Editing a minibinder against a four-helix bundle protein

The target is a four-helix bundle protein from the Bacteroidota/Chlorobiota group, or possibly one domain of it: MKDFRVLRVWEKSHQLVLDIYAISKNFPKDELFGLVSQIRRSAVSIPSNISERCGRLSDAELAKFMVIASGSASELEYQLLLSKDLHFLTLDEYEILANDLTEIHKMLNSFIKKLNSK

The starting design is a minibinder of 90 residues: QKLSPIAAAILARRAIRAQATPEQRALLFAIDEEFVEEAQEIKDPTEAKEELSKKRRKTIKNAPEEDKELVRAFAEQLIIAHVEGLIKQQ

Here is the predicted structure of the unmutated complex.
Amino acid sequence: MKDFRVLRVWEKSHQLVLDIYAISKNFPKDELFGLVSQIRRSAVSIPSNISERCGRLSDAELAKFMVIASGSASELEYQLLLSKDLHFLTLDEYEILANDLTEIHKMLNSFIKKLNSK
Amino acid sequence: QKLSPIAAAILARRAIRAQATPEQRALLFAIDEEFVEEAQEIKDPTEAKEELSKKRRKTIKNAPEEDKELVRAFAEQLIIAHVEGLIKQQ
Repeated sequence: MKDFRVLRVWEKSHQLVLDIYAISKNFPKDELFGLVSQIRRSAVSIPSNISERCGRLSDAELAKFMVIASGSASELEYQLLLSKDLHFLTLDEYEILANDLTEIHKMLNSFIKKLNSK
Repeated sequence: QKLSPIAAAILARRAIRAQATPEQRALLFAIDEEFVEEAQEIKDPTEAKEELSKKRRKTIKNAPEEDKELVRAFAEQLIIAHVEGLIKQQ
């Protein structure tokens, strides 16, 4: 599918993944297989579920994958908050990432609503 | 400005990407991915600066002529982000 909204949310989520990989290098080494791994997995899940929609899926099937991406966004929202509260992210680092994620999450939910409304 | 160097580098890259065409944005994403891969195993900030600077020069050389200034600026911000991440670990 060539919906430019899908492309835009994918681009924003992919950029977020890259930013998270760079910034999570600051996290304590004992979190490499803990919080770092979890945050990266949640972040990657968002664009992965979006990009798997390039095929000829029905709107209902596409909405299912967007719901999975939206759930991953919710999980990542918590993980970023936890990272801030544990002082792995500075406040300004958290706000940049969290604001991006909030926008991505809103875009996903708006797209799900459209796909379901016909 | 009270932004961390990493946060500043993120914002700078976003500003660069916002002025780019769709084709240029695709190029910048590919560059970002290559720098993440190159930096993945480097733990020393001095080594990271040296190796990523070599990567930046190669990346600029290989870029289309009309994109070289854009690529130069974008890769500089990638180096800052990766090197500053390693310094903060210490």

The site is mostly helical. One stretch of the target presents Glu11, His14, Gln15, Leu18 and Asp19, and continues to Lys25 and Asn26. Another sets the hydrophobic Ile96 and Leu97 among the acidic Asp92, Glu93 and Asp100. The binder's helix 1 spans both stretches, helix 2 follows the first, and helix 4 lies near the target's Ala22, Lys25 and Asn26.

All structures and effects described here come from computation, and none from experiment. Each mutant is made from the best design so far and compared with it.

Mutant 1. A7T, R13K and R17D all fall in helix 1, where Ala7 grazes the target's Asp92, Glu93 and Ile96, Arg13 forms a salt bridge with its Asp19, and Arg17 hydrogen-bonds to its Gln15. The set is computed to be strongly unfavorable, and no reliable binding pose emerges. Trading arginine for aspartate near an acidic surface may contribute, but the edits cannot be separated.

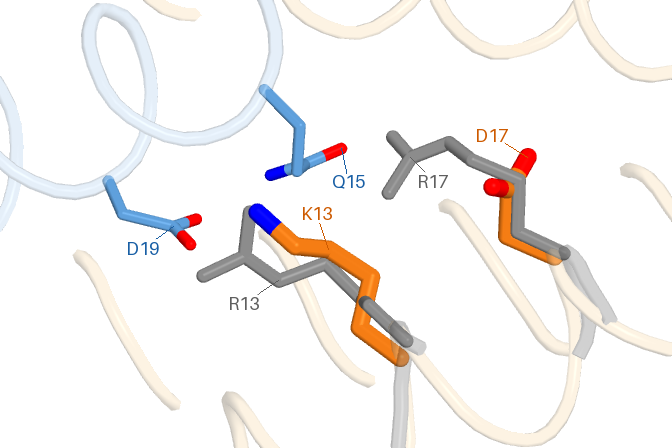
R13K and R17D are overlaid on the earlier pose by target Gln15 and Asp19, with old side chains gray, new ones orange and target residues blue. Only one of the repeated predictions is pictured each time, with dashes for its possible hydrogen bonds; some don't hold up in repeat predictions, and the text doesn't count them.

Mutant 2. F29A removes a ring from helix 2 that rests against the target's Glu11, His14 and Gln15. This edit alone is computed to be highly unfavorable, leaving the binder's placement uncertain. A methyl group is probably too small to cover the surface that the ring buries.

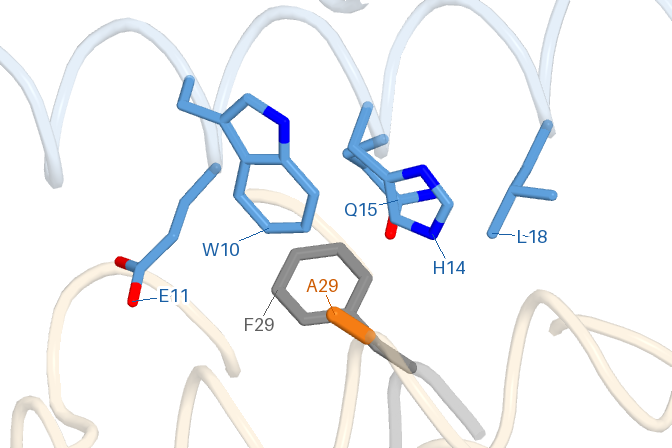
F29A is shown with target Trp10, Glu11, His14, Gln15 and Leu18.

Mutant 3. F29K swaps the same ring for a long, positive side chain near the target's Glu11. It too is computed to be strongly unfavorable, with no dependable pose. Length and a possible charge pair apparently cannot replace nonpolar packing, and the starting design stays.

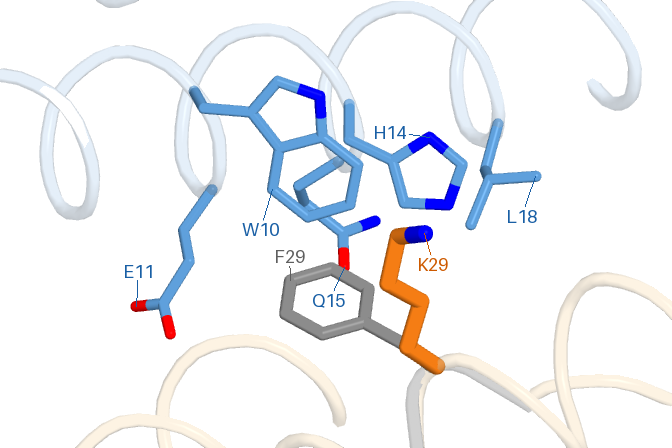
F29K is overlaid on the earlier pose by target Glu11, His14 and Gln15.

Mutant 4. Q40E places an acid in helix 2, where glutamine only brushes the target's Lys25. The edit is computed to be favorable and is carried forward. The binder's Glu40 forms a salt bridge with the target's Arg40, so the likely benefit is a new charge pair with almost no change in shape.

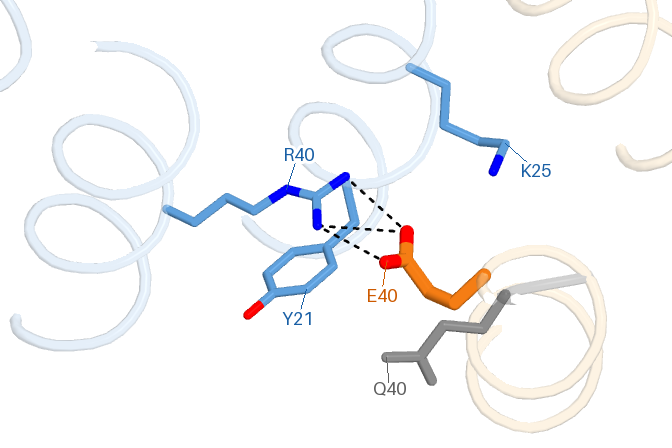
Q40E is shown with target Tyr21, Lys25 and Arg40.

Mutant 5. G85K adds a side chain in helix 4, where glycine lightly meets the target's Lys25 and Asn26. The effect is computed to be very unfavorable, and the complex cannot be modelled with confidence. Lysine may crowd this close approach, perhaps also repelling the target's Lys25.

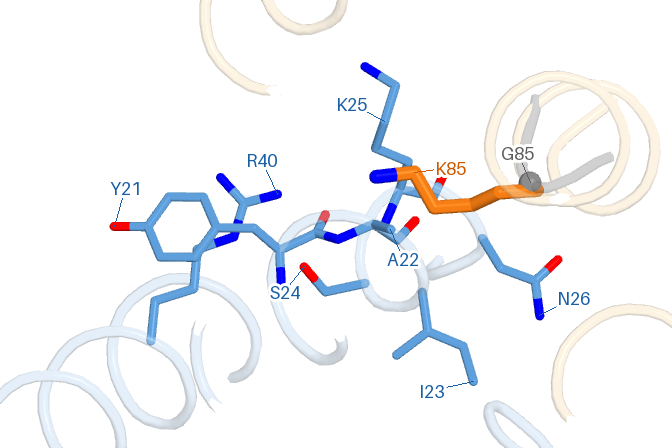
G85K is overlaid on the earlier pose by target Ala22, Lys25 and Asn26.

Mutant 6. Q77N, G85F and Q89N alter helix 4. Gln77 has no lasting target contact, Gly85 lies by the target's Lys25 and Asn26, and Gln89 hydrogen-bonds to the target backbone at Lys25 and Phe27. Together they are computed to be strongly unfavorable, yielding no trustworthy pose. Bulk at position 85 is again a suspect, though the shorter Asn89 might also fall short of its partners.

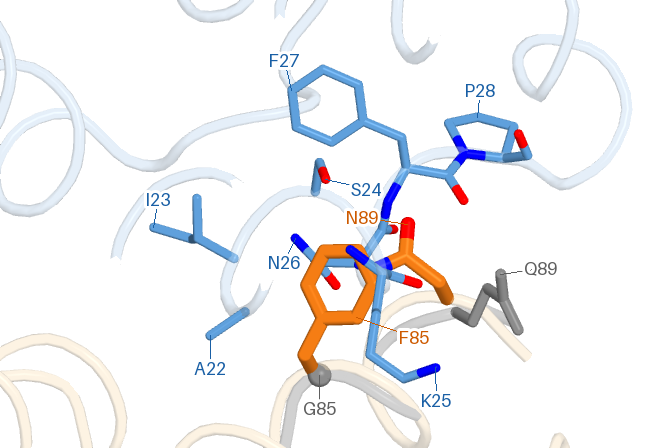
Q89N and G85F are overlaid on the earlier pose by target Lys25, Asn26 and Phe27.

Mutant 7. A7R enlarges an alanine now resting on the target's Glu93, while F29H changes the ring covering its Glu11, His14, Gln15 and Leu18. The pair is computed to be highly unfavorable, and its placement is unresolved. Arginine may not fit despite the nearby acids, or histidine may be too polar.

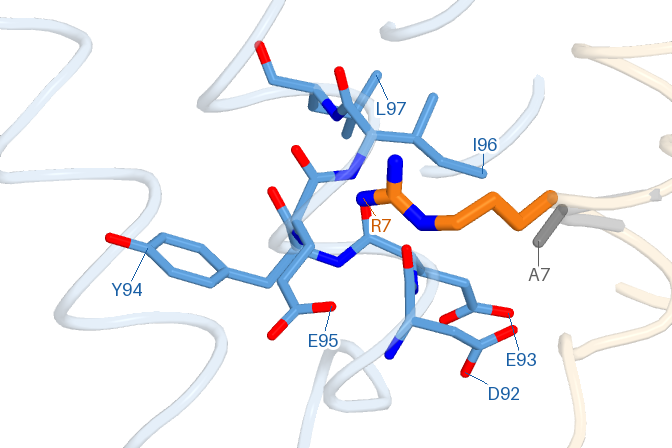
A7R is overlaid on the earlier pose by target Asp92, Glu93 and Ile96.

Mutant 8. F29R and E33K replace that same ring and a helix 2 glutamate that hydrogen-bonds to the target's His14 and touches its Leu18. This mutant is computed to be strongly unfavorable and lacks a credible pose. As with F29K, a charge at position 29 could be enough to explain it, leaving the role of Lys33 unknown.

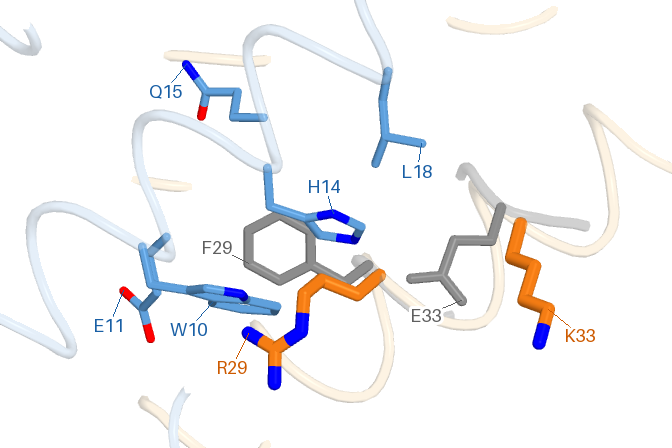
F29R and E33K are overlaid on the earlier pose by target Glu11, His14 and Leu18.

Mutant 9. A7L and G85Q enlarge two small residues, one against the target's Glu93 and the other near its Lys25 and Asn26. The combination is computed to be very unfavorable, with no clear docking arrangement. Neither edit adds charge, which suggests a lack of room at one or both positions.

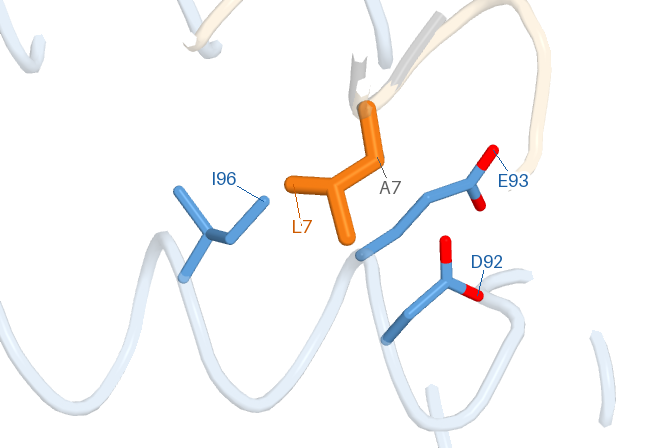
A7L is overlaid on the earlier pose by target Asp92, Glu93 and Ile96.

Mutant 10. A7N, R17N and H82G change residues that contact the target's Glu93, Gln15 and Ala22, respectively. The result is computed to be strongly unfavorable, and no pose is convincing. Asn17 may lack arginine's reach, and Gly82 may both lose packing and loosen helix 4. The best design so far still carries only Q40E.

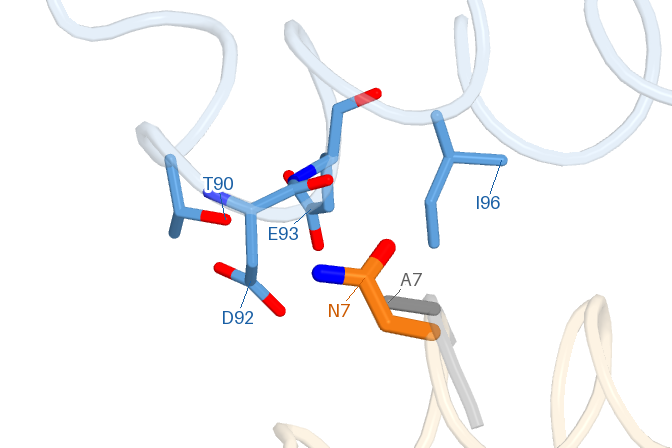
A7N is overlaid on the earlier pose by target Thr90, Asp92, Glu93 and Ile96.

Mutant 11. I10M replaces a helix 1 residue lying against the target's Asp19, and Q89K replaces the glutamine bonded to the target backbone at Lys25 and Phe27. The pair is computed to be strongly favorable, and both edits are kept. Met10 retains the old contact and also reaches the target's Glu93, Ile96 and Leu97, while Ala7 gains contact with its Asp92. Lys89 gives up the backbone bonds and leans on the target's Asn26. Flexible methionine reaching a hydrophobic patch is a plausible cause, although neither edit is tested alone.

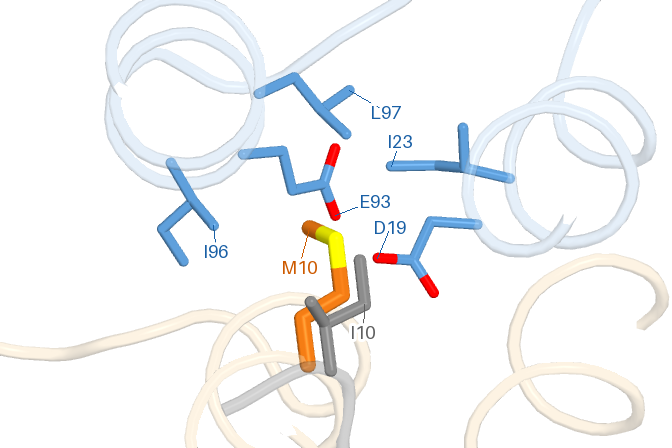
I10M is shown with target Asp19, Ile23, Glu93, Ile96 and Leu97.

Mutant 12. M10R, F29H and E84N change that methionine, the ring over the target's His14 and Gln15, and a helix 4 glutamate that skims its Asn26. They are computed to be highly unfavorable, and the binder cannot be placed reliably. Arg10 would bring charge to the target's Ile96 and Leu97, but His29 could equally be responsible.

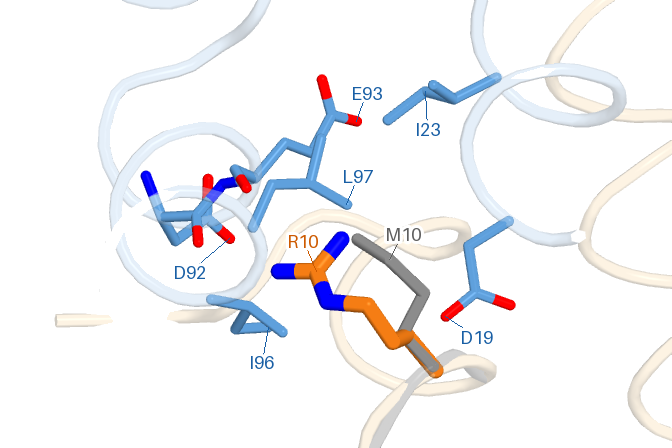
M10R is overlaid on the earlier pose by target Asp19, Glu93, Ile96 and Leu97.

Mutant 13. R14K, F29L and K88Q span helices 1, 2 and 4. Arg14 forms salt bridges with the target's Asp19 and Asp100, Phe29 covers its Glu11, His14, Gln15 and Leu18, and Lys88 touches its Asn26. This set is computed to be favorable and becomes the best design so far. Lys14 keeps the bridge to target Asp100, Leu29 sits against target His14 and Gln15, and Gln88 grazes target Glu93. The binder's Asp32 gains a hydrogen bond to target Gln15, while its Glu33 loses hold of target His14 and its Met10 leaves target Asp19. Leucine seems to supply enough nonpolar bulk, but these mixed changes do not explain the gain.

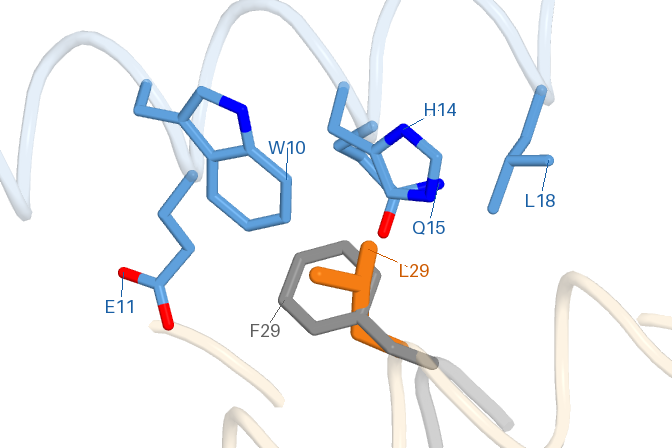
F29L is shown with target Trp10, Glu11, His14, Gln15 and Leu18.

Mutant 14. E33I replaces a glutamate lying on the target's Leu18, and L86S shrinks a helix 4 leucine in faint contact with its Lys25 and Asn26. The outcome is computed to be strongly unfavorable. Ile33 still meets target Leu18 and Ser86 brushes target Asn26, while Leu29 loses target Gln15. With other contacts gained, the size of the setback is unexplained, though both new residues favor helices less than the old ones.

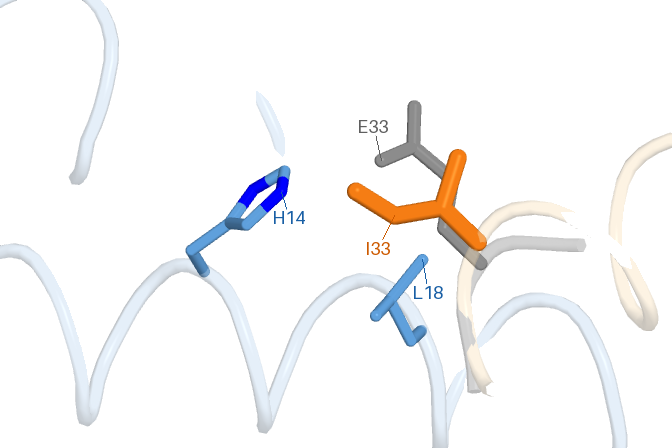
E33I is shown with target His14 and Leu18.

Mutant 15. L29F and K89Q restore starting residues at positions touching the target's His14, Gln15 and Asn26, while E40L replaces the partner of its Arg40. The trio is computed to be very unfavorable. Phe29 regains target Glu11 and Gln89 recovers its backbone bonds, but Leu40 hardly reaches the target. The missing salt bridge is a likely contributor, in keeping with mutant 4, though the reversions may also matter.

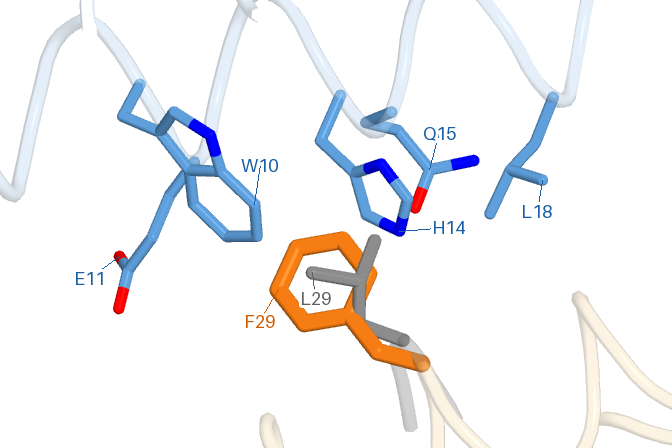
L29F is shown with target Trp10, Glu11, His14, Gln15 and Leu18.

Mutant 16. L11W enlarges a helix 1 leucine resting on the target's Ile96, and L29T shortens the one against its His14 and Gln15. These edits are computed to be strongly unfavorable, leaving no dependable pose. Tryptophan may be too large, or threonine too small and polar.

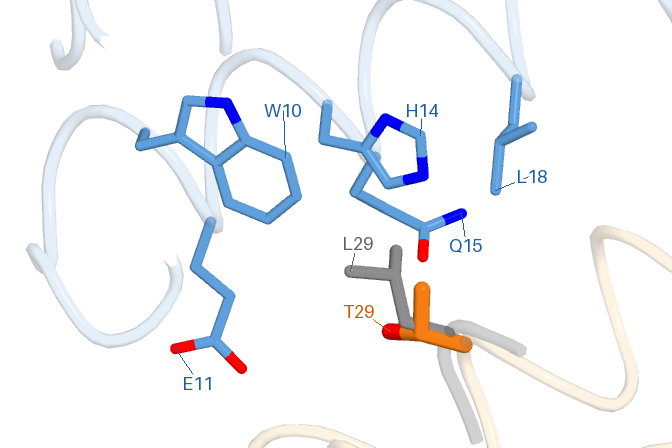
L29T is overlaid on the earlier pose by target Glu11, His14 and Gln15.

The best design overall is mutant 13, which carries I10M, R14K, F29L, Q40E, K88Q and Q89K. It is computed to be far more favorable than the start, with a confidently predicted interface. Its sequence is: QKLSPIAAAMLARKAIRAQATPEQRALLLAIDEEFVEEAEEIKDPTEAKEELSKKRRKTIKNAPEEDKELVRAFAEQLIIAHVEGLIQKQ

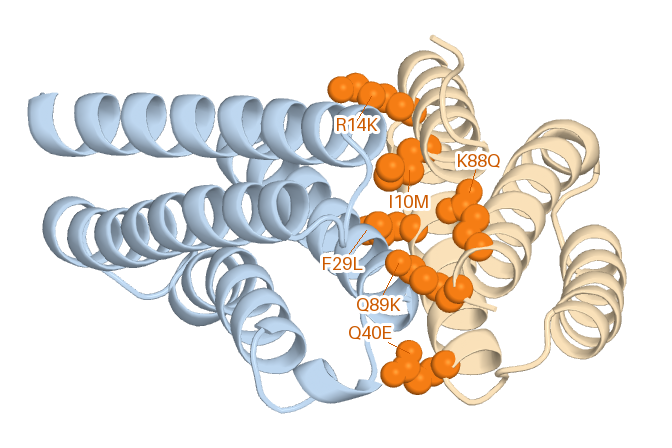
The final complex shows the target in pale blue and the binder in pale orange, with side chains that differ from the start as orange spheres.

The predictions favor a binder with well-fitted nonpolar side chains on two patches: Met10 and Leu11 around the target's Ile96, and leucine or phenylalanine at position 29 over its His14 and Gln15. Around these they favor complementary charges, with the binder's Arg13, Lys14, Arg25 and Glu40 pairing with the target's Asp19, Asp100, Glu11 and Arg40, respectively. Of the retained edits, only Q40E shows its benefit in isolation.

The predictions argue most directly against a tiny or positive residue at binder position 29 and against lysine in place of Gly85. With less certainty, the combined edits suggest keeping positions 7 and 85 small, position 10 uncharged and position 29 free of polar groups.